User: The target is a serine/threonine protein kinase from leotiomyceta, possibly just one domain of it.

Target sequence: MAFLGALESALAHLHNLGLAHNDLNPANILISETGMPVLIDFDSCRPIGQRLLHSRGTPGWTDESDSWDTSEIRHDTFAIEKIRGWLDEQLKVVGPTL

Starting antibody Fv, numbered sequentially along each chain: VH: QVQLVQSGAEVKKPGSSVKVSCKASGGSLSAFPVSWVRQAPGQGLEWMGWIMPVLGMTNYAQKFQGRVIITADESSNTAYMELNSLKSEDTAVYYCAKPQPNSEGLYSLGSLIIFAIWGQGTMVTVSS VL: DIVLTQTPLSLPVSLGDQASISCRSSQSLLYSNGNSYLHWYLQKPGQSPKLLIYKASNRASGVPDRFSGSGSGTDFTLKISRVEAEDLGVYFCSQTFDVSPVTFGAGTKLELK

Computed backbone of the complex, before any changes:
Amino acid sequence: MAFLGALESALAHLHNLGLAHNDLNPANILISETGMPVLIDFDSCRPIGQRLLHSRGTPGWTDESDSWDTSEIRHDTFAIEKIRGWLDEQLKVVGPTL
Amino acid sequence: QVQLVQSGAEVKKPGSSVKVSCKASGGSLSAFPVSWVRQAPGQGLEWMGWIMPVLGMTNYAQKFQGRVIITADESSNTAYMELNSLKSEDTAVYYCAKPQPNSEGLYSLGSLIIFAIWGQGTMVTVSS
Amino acid sequence: DIVLTQTPLSLPVSLGDQASISCRSSQSLLYSNGNSYLHWYLQKPGQSPKLLIYKASNRASGVPDRFSGSGSGTDFTLKISRVEAEDLGVYFCSQTFDVSPVTFGAGTKLELK
Repeated sequence: MAFLGALESALAHLHNLGLAHNDLNPANILISETGMPVLIDFDSCRPIGQRLLHSRGTPGWTDESDSWDTSEIRHDTFAIEKIRGWLDEQLKVVGPTL
Repeated sequence: QVQLVQSGAEVKKPGSSVKVSCKASGGSLSAFPVSWVRQAPGQGLEWMGWIMPVLGMTNYAQKFQGRVIITADESSNTAYMELNSLKSEDTAVYYCAKPQPNSEGLYSLGSLIIFAIWGQGTMVTVSS
Repeated sequence: DIVLTQTPLSLPVSLGDQASISCRSSQSLLYSNGNSYLHWYLQKPGQSPKLLIYKASNRASGVPDRFSGSGSGTDFTLKISRVEAEDLGVYFCSQTFDVSPVTFGAGTKLELK
């Protein structure tokens, strides 16, 4: 919950600044010493609507029906929804100790 | 350098439970995830799950869901794996393992389970 | 689940031989950052596995130069340029592209002729 919520907040902030990441996947999400997500690898990050020159995202983390011509919020929301589904399936919390 | 030292061998009857410990030294357990992997005699490696104390989260392989409980106790710097409803096919060596961090000491979601440091293993034998 | 197929399952060698072990993945393990999340371990009899190569080609600390990993995407190779007695044992590949479940190859036993 907290980790995923923080990740969603970081993406929302990026989108509010008029940018999309365009390459969100598990390898591009670090876990800080305090357990917070840190987005990395902004090589594909562009203003929303701007042409993408070299990025196609990571196969398996992109919607294959998408043209990927321009920087779009939907590239990030597709990836985060897949990460959410993956995390929800795998990370059922069972009494962790702190 | 972190080291992982596991509890001793156990002999169990079918239907019982086992709890294997994994004590860390040279580093705080809360600073890194711990995975559990098992190996039946003459067989390959089988991942069971991990705990990531900094996230307060655990993750279990589907095969073990409902039978395995992975925990950590920061005060004793020890992780535990408990396997319930034991069957003869659970006879195996059980290992704890620590992943390799990046150059800055951090882990990505994609790198949690590259196992750089392993405990010595705990033989669990399930027999009537 | 991502299936890893190792070949051969048994590789008899003489000391000093070059050895080559293959691991093939049922789907690409390549991320856009250029890394393939395929790793190699050696398990000697009676011992815990030891990490040899991570992310296809990076040697772990303390691993001799005679070990090298190559490949990308779906096809990977571990090579030993000159087999020494301490290299005998079972080699496993493992993938962490899909963080759950982690899967392993069935193993390749490197043994003397």

However plausible they seem, the structures and binding effects here are all computed, not measured.

What's the likely effect of the first step, heavy L109Y?

Model: Likely a large loss in binding. Heavy Leu109, in CDR-H3, nestles against the target's Phe3, Pro26, Ile29 and Trp86, and its backbone hydrogen-bonds to those of Pro26 and Ile29. The tyrosine variant has no reliable pose, but its long, polar-tipped ring may fit this hydrophobic pocket poorly.

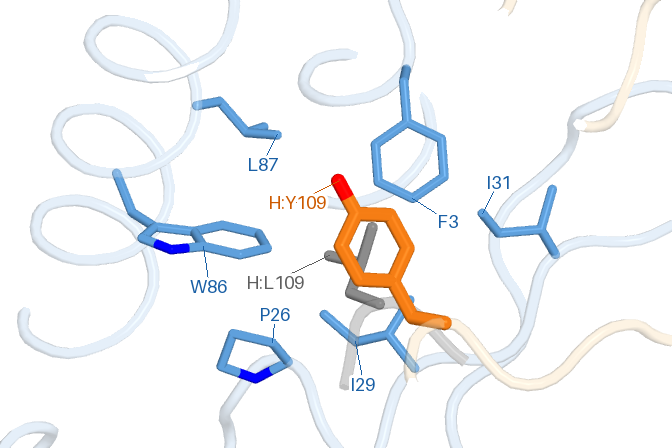
Heavy L109Y near the target's Phe3, Pro26, Ile29 and Trp86, with the old side chain gray, the new one orange and target residues blue. Only one of the repeated predictions is pictured each time, with dashes for its possible hydrogen bonds; only those that persist from model to model count as bonds in the text.

User: Would heavy L106I be a gain or a loss?

Model: A predicted loss. Heavy Leu106, also in CDR-H3, rests against Ser32 on a target strand. Isoleucine branches closer to the backbone, which could spoil that fit, though its pose is too uncertain to tell.

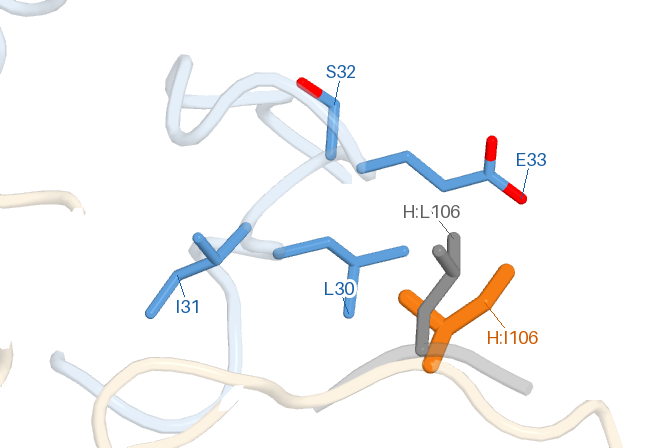
Heavy L106I beside the target's Leu30, Ile31 and Ser32.

User: How does heavy P53V stack up against the baseline, the best design so far?

Model: Ahead of it on predicted binding, so this becomes the baseline. Heavy Pro53, in CDR-H2, only grazes the target's Leu98, and valine makes no lasting contact, so contacts don't explain the gain. Removing proline's backbone constraint may let the loop settle differently.

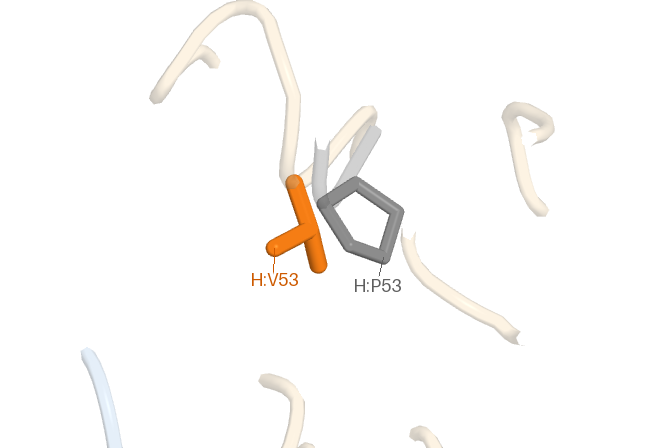
Heavy P53V, with no target residue near enough to draw.

User: With heavy L109R, would the binder hold the target more firmly?

Model: No, far less firmly in the prediction. Heavy Leu109 has side-chain and backbone contacts with the target's Pro26 and Ile29, whereas the arginine variant cannot be placed with confidence. Burying a charge among these nonpolar residues is probably costly.

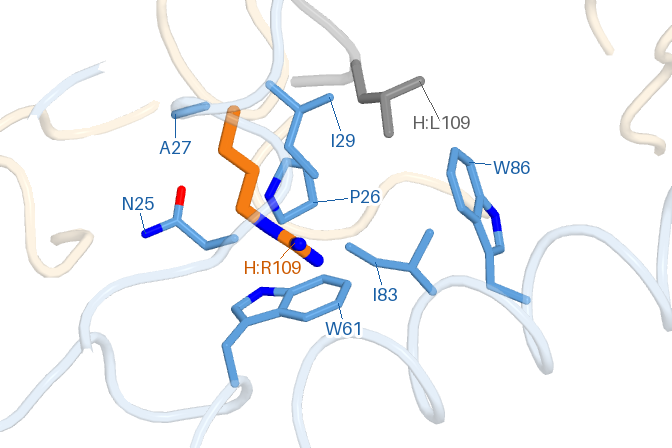
Heavy L109R laid onto the earlier design's pose, near the target's Pro26, Ile29 and Trp86.

User: What is heavy L106V likely to do?

Model: It likely weakens binding. Valine gives up leucine's contact with the target's Ser32 and merely brushes Ile31. Light Phe97 picks up the target's Pro59, evidently without compensating. Like isoleucine, valine branches early, so leucine's shape may matter more than hydrophobicity alone.

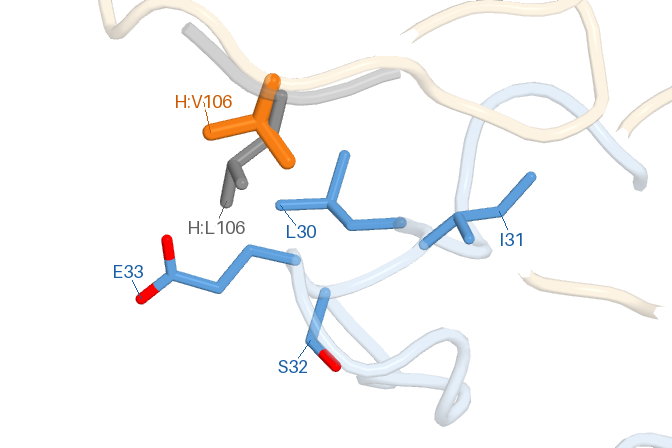
Heavy L106V beside the target's Leu30, Ile31 and Ser32.

User: Is heavy A31R a gain or a loss for binding?

Model: A computed gain, and it carries forward. Heavy Ala31, in CDR-H1, has no consistent target contact. Arginine reaches Glu33 in a target loop and forms a salt bridge, a plausible source of the improvement. Light Tyr31 also gains contact with the target's Pro26, and light Phe97 with its Trp61.

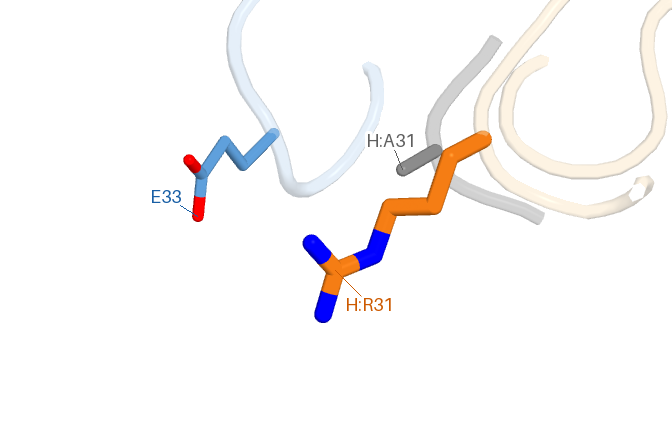
Heavy A31R and the target's Glu33.

User: Where does light Y31H stand against the baseline?

Model: Behind it on predicted binding. Light Tyr31, in CDR-L1, lies across the target's Asn25, Pro26, Ala27 and Thr58 and hydrogen-bonds to Trp61. Histidine hydrogen-bonds to Asn25 and still touches Thr58, but loses the rest. The pose moves, and heavy Leu109 loses its backbone bond to the target's Pro26. The smaller ring seems unable to span these loops.

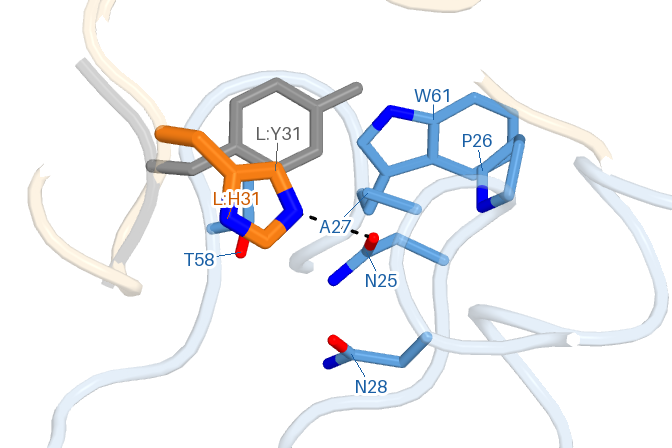
Light Y31H among the target's Asn25, Pro26, Ala27, Thr58 and Trp61.

User: Would heavy Y107M give a firmer hold?

Model: No, the modelled hold is much weaker. Both residues at this CDR-H3 position bond backbone to backbone with the target's Ile31, so the direct contact doesn't explain it. Elsewhere some packing is gained, while light Tyr31 loses its bond to the target's Trp61 and light Ser100 leaves Trp86. Flexible methionine may support the loop's shape less well.

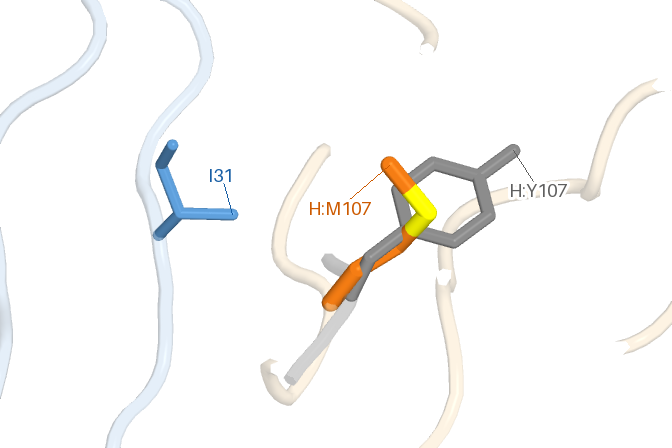
Heavy Y107M and the target's Ile31.

User: What's the likely effect of heavy G110Y?

Model: Likely a large drop in binding. Heavy Gly110, in CDR-H3, makes a backbone hydrogen bond to the target's Pro26. Tyrosine trades it for packing against Pro26, Ala27 and Trp86 and a hydrogen bond to Trp61. However, the binder shifts, light Tyr31 leaves the target's Pro26, and light Phe97 leaves Thr58 and Trp61. The rigid ring may crowd out the light chain.

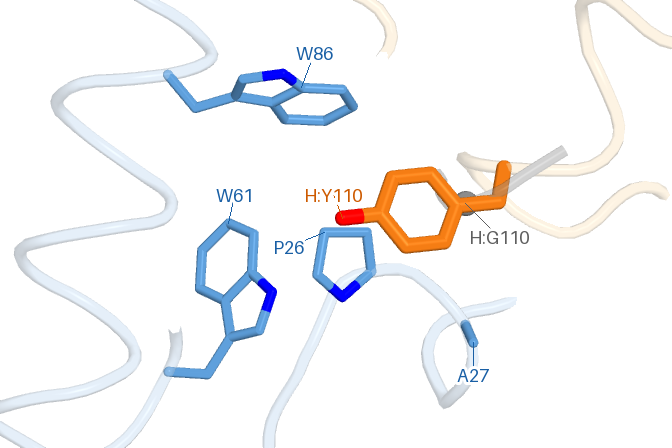
Heavy G110Y among the target's Pro26, Ala27, Trp61 and Trp86.

User: Would light Y37N be a gain or a loss?

Model: Neither, by the prediction, so the baseline stays. Light Tyr37, in CDR-L1, only skims the target's Ala27, and asparagine makes no stable contact. Heavy Trp50 gains the target's Trp86, while heavy Leu55 loses Gly35 and light Tyr31 its bond to Trp61. These changes may roughly cancel.

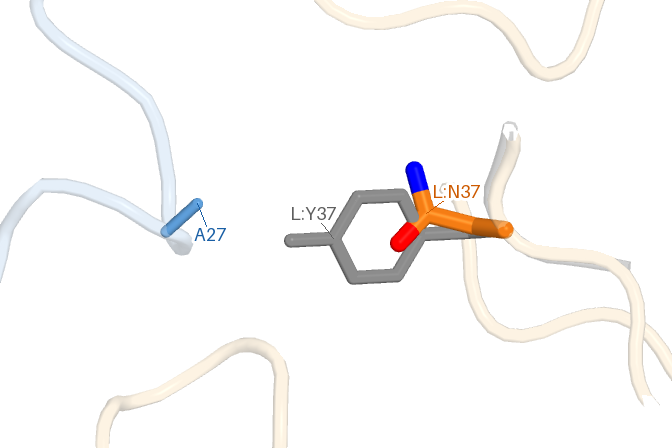
Light Y37N and the target's Ala27.

User: How does heavy S28T/heavy G110M/light N33K compare with the baseline?

Model: It is predicted to come out ahead, and all three substitutions carry forward. Heavy position 28, in CDR-H1, has no regular target contact before or after. Heavy Met110 exchanges glycine's backbone bond for packing against the target's Pro26, Ala27 and Trp86. In CDR-L1, light Asn33 hardly reaches the target's Ala27 and Asp41, whereas lysine forms a salt bridge with Asp41. The pose shifts, and heavy Leu109 loses its backbone bond to the target's Pro26.

Methionine may bend into a space that tyrosine cannot, and lysine suits an acidic neighbor, but no substitution can be credited alone.

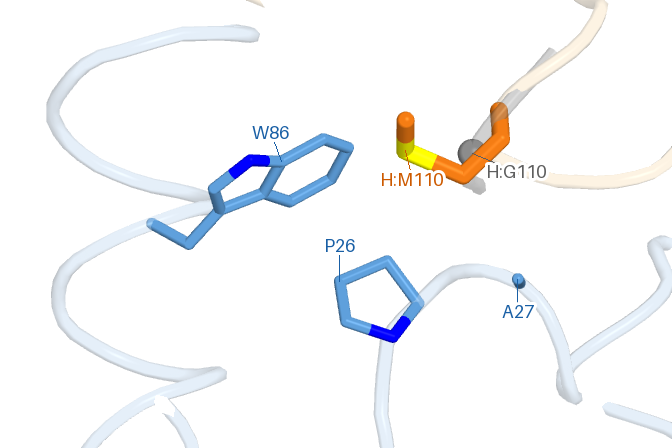
Heavy G110M beside the target's Pro26, Ala27 and Trp86.

User: With heavy L109A, would the binder grip more tightly?

Model: No, it is expected to grip far less tightly. Alanine keeps the backbone bond to the target's Ile29 and contact with Trp86, but loses leucine's packing against Phe3, Pro26, Ile29 and Ile31. It probably leaves the pocket underfilled. Together with tyrosine and arginine, this suggests a need for a medium-sized hydrophobic side chain.

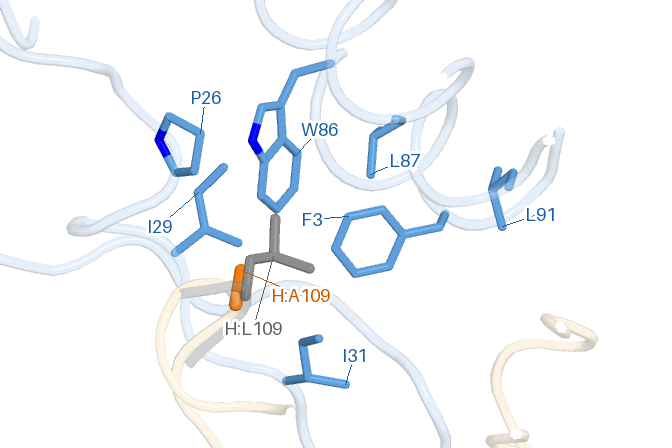
Heavy L109A among the target's Phe3, Pro26, Ile29, Ile31 and Trp86.

User: What is heavy L106I likely to do on this baseline?

Model: Likely weaken binding sharply. Heavy Leu106 now touches the target's Leu30 and Ser32, and isoleucine keeps only Leu30. The binder repositions, gaining some contacts but losing heavy Arg31's salt bridge to the target's Glu33 and heavy Trp50's packing on Leu91. Early branching again seems ill suited here.

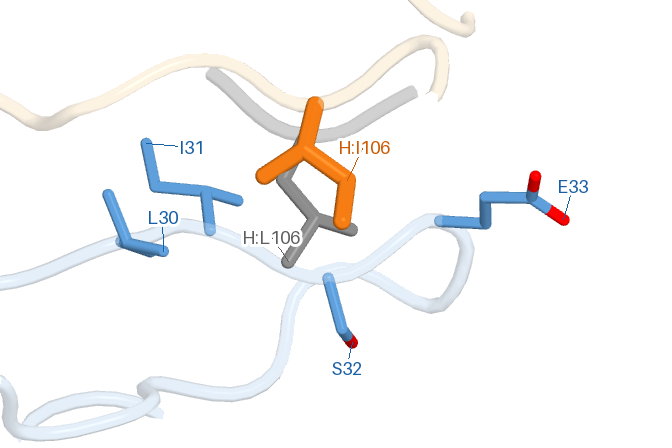
Heavy L106I near the target's Leu30, Ser32 and Glu33.

User: Is heavy Y107I a gain or a loss?

Model: A predicted gain, making it the new baseline. The backbone bond to the target's Ile31 persists, and heavy Arg31 swaps its salt bridge with the target's Glu33 for hydrogen bonds and packing. Contacts alone don't explain the result. Isoleucine and tyrosine both favor extended backbones more than methionine does, and isoleucine may best brace this pairing with the target strand.

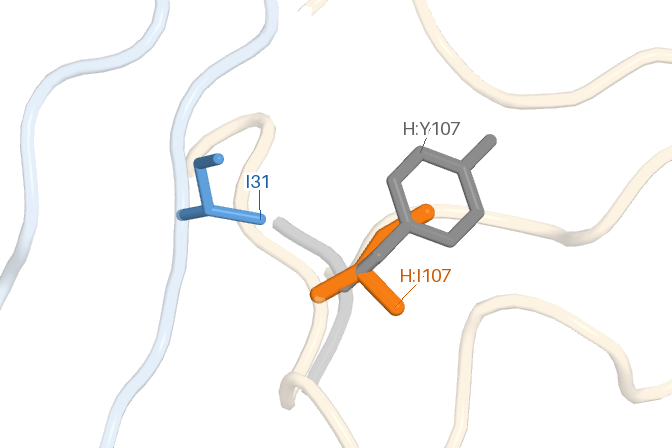
Heavy Y107I and the target's Ile31.

User: How does heavy T58E stack up?

Model: Roughly level in computed binding, so it is not kept. Heavy Thr58, in CDR-H2, lightly touches the target's Lys92, Val93 and Val94. Glutamate packs against Val93 and bonds to it backbone to backbone, but makes no salt bridge with Lys92. The added contact brings no clear benefit.

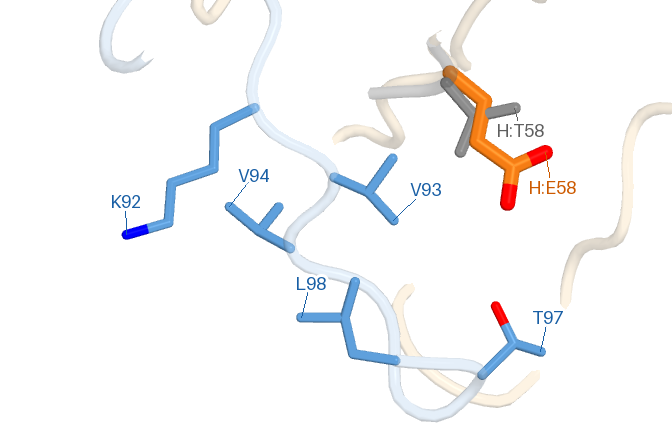
Heavy T58E near the target's Lys92, Val93 and Val94.

User: Would light Y37L make the hold firmer?

Model: No, it is predicted to be less firm. Tyrosine's faint contact with the target's Ala27 disappears, and light Asp98 and Val99, in CDR-L3, lose their hydrogen bonds to the target's Gln90. Asparagine also gives up Ala27 without a penalty on an earlier baseline, so leucine's effect is probably indirect, perhaps through the neighboring loops.

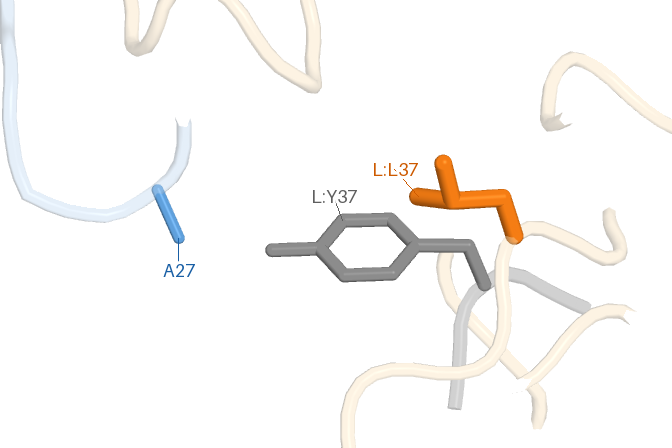
Light Y37L and the target's Ala27.

User: What's the likely effect of heavy M57S?

Model: Likely a gain in binding, and it is kept. Heavy Met57, in CDR-H2, lies against the target's Met1, Leu91 and Val93. Serine instead hydrogen-bonds to the backbone of Leu91 and Lys92, where a target helix ends, and heavy Leu55 takes up contact with Val93. Helix ends expose backbone groups, which a small hydroxyl side chain may satisfy well.

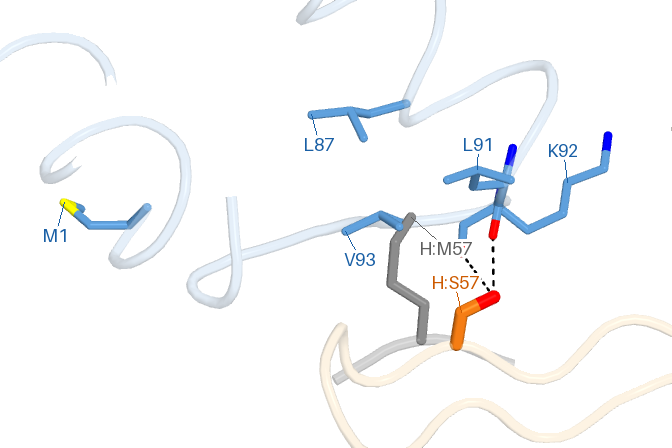
Heavy M57S near the target's Met1, Leu91, Lys92 and Val93.

User: Which design is best overall?

Model: The one carrying heavy S28T/A31R/P53V/M57S/Y107I/G110M and light N33K. It is predicted to bind far better than the start, with a confidently modelled interface.

Final sequence: VH: QVQLVQSGAEVKKPGSSVKVSCKASGGTLSRFPVSWVRQAPGQGLEWMGWIMVVLGSTNYAQKFQGRVIITADESSNTAYMELNSLKSEDTAVYYCAKPQPNSEGLISLMSLIIFAIWGQGTMVTVSS VL: DIVLTQTPLSLPVSLGDQASISCRSSQSLLYSKGNSYLHWYLQKPGQSPKLLIYKASNRASGVPDRFSGSGSGTDFTLKISRVEAEDLGVYFCSQTFDVSPVTFGAGTKLELK

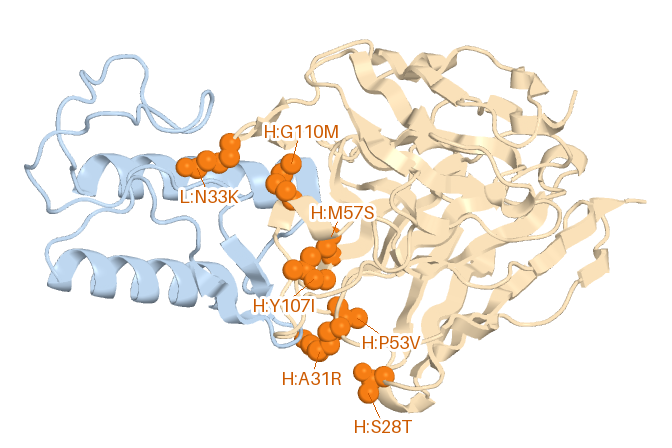
The final complex, with the target pale blue, the binder pale orange and side chains that differ from the start as orange spheres.

User: What does this target want from a binder?

Model: The predictions favor an interface centered on CDR-H3, whose backbone pairs with the target strand at Ile29 and Ile31. They favor leucine at heavy 109 to fill the pocket formed by the target's Phe3, Pro26, Ile29, Ile31 and Trp86, leucine at heavy 106 against its Leu30, Ser32 and Val38, and isoleucine at heavy 107.

Around that core, they favor arginine at heavy 31 facing the target's Glu33, serine at heavy 57 for the helix end, valine over proline at heavy 53, and tyrosine at light 31 reaching the target's Trp61. Methionine at heavy 110 and lysine at light 33, which ends up pairing with the target's Asp23 and Asp43, are supported only as part of a combined step.

They disfavor aromatic, charged or tiny residues at heavy 109, early branching at heavy 106, methionine at heavy 107, tyrosine at heavy 110, histidine at light 31 and leucine at light 37. Added contacts do not reliably improve predicted binding, especially when neighboring loops lose theirs.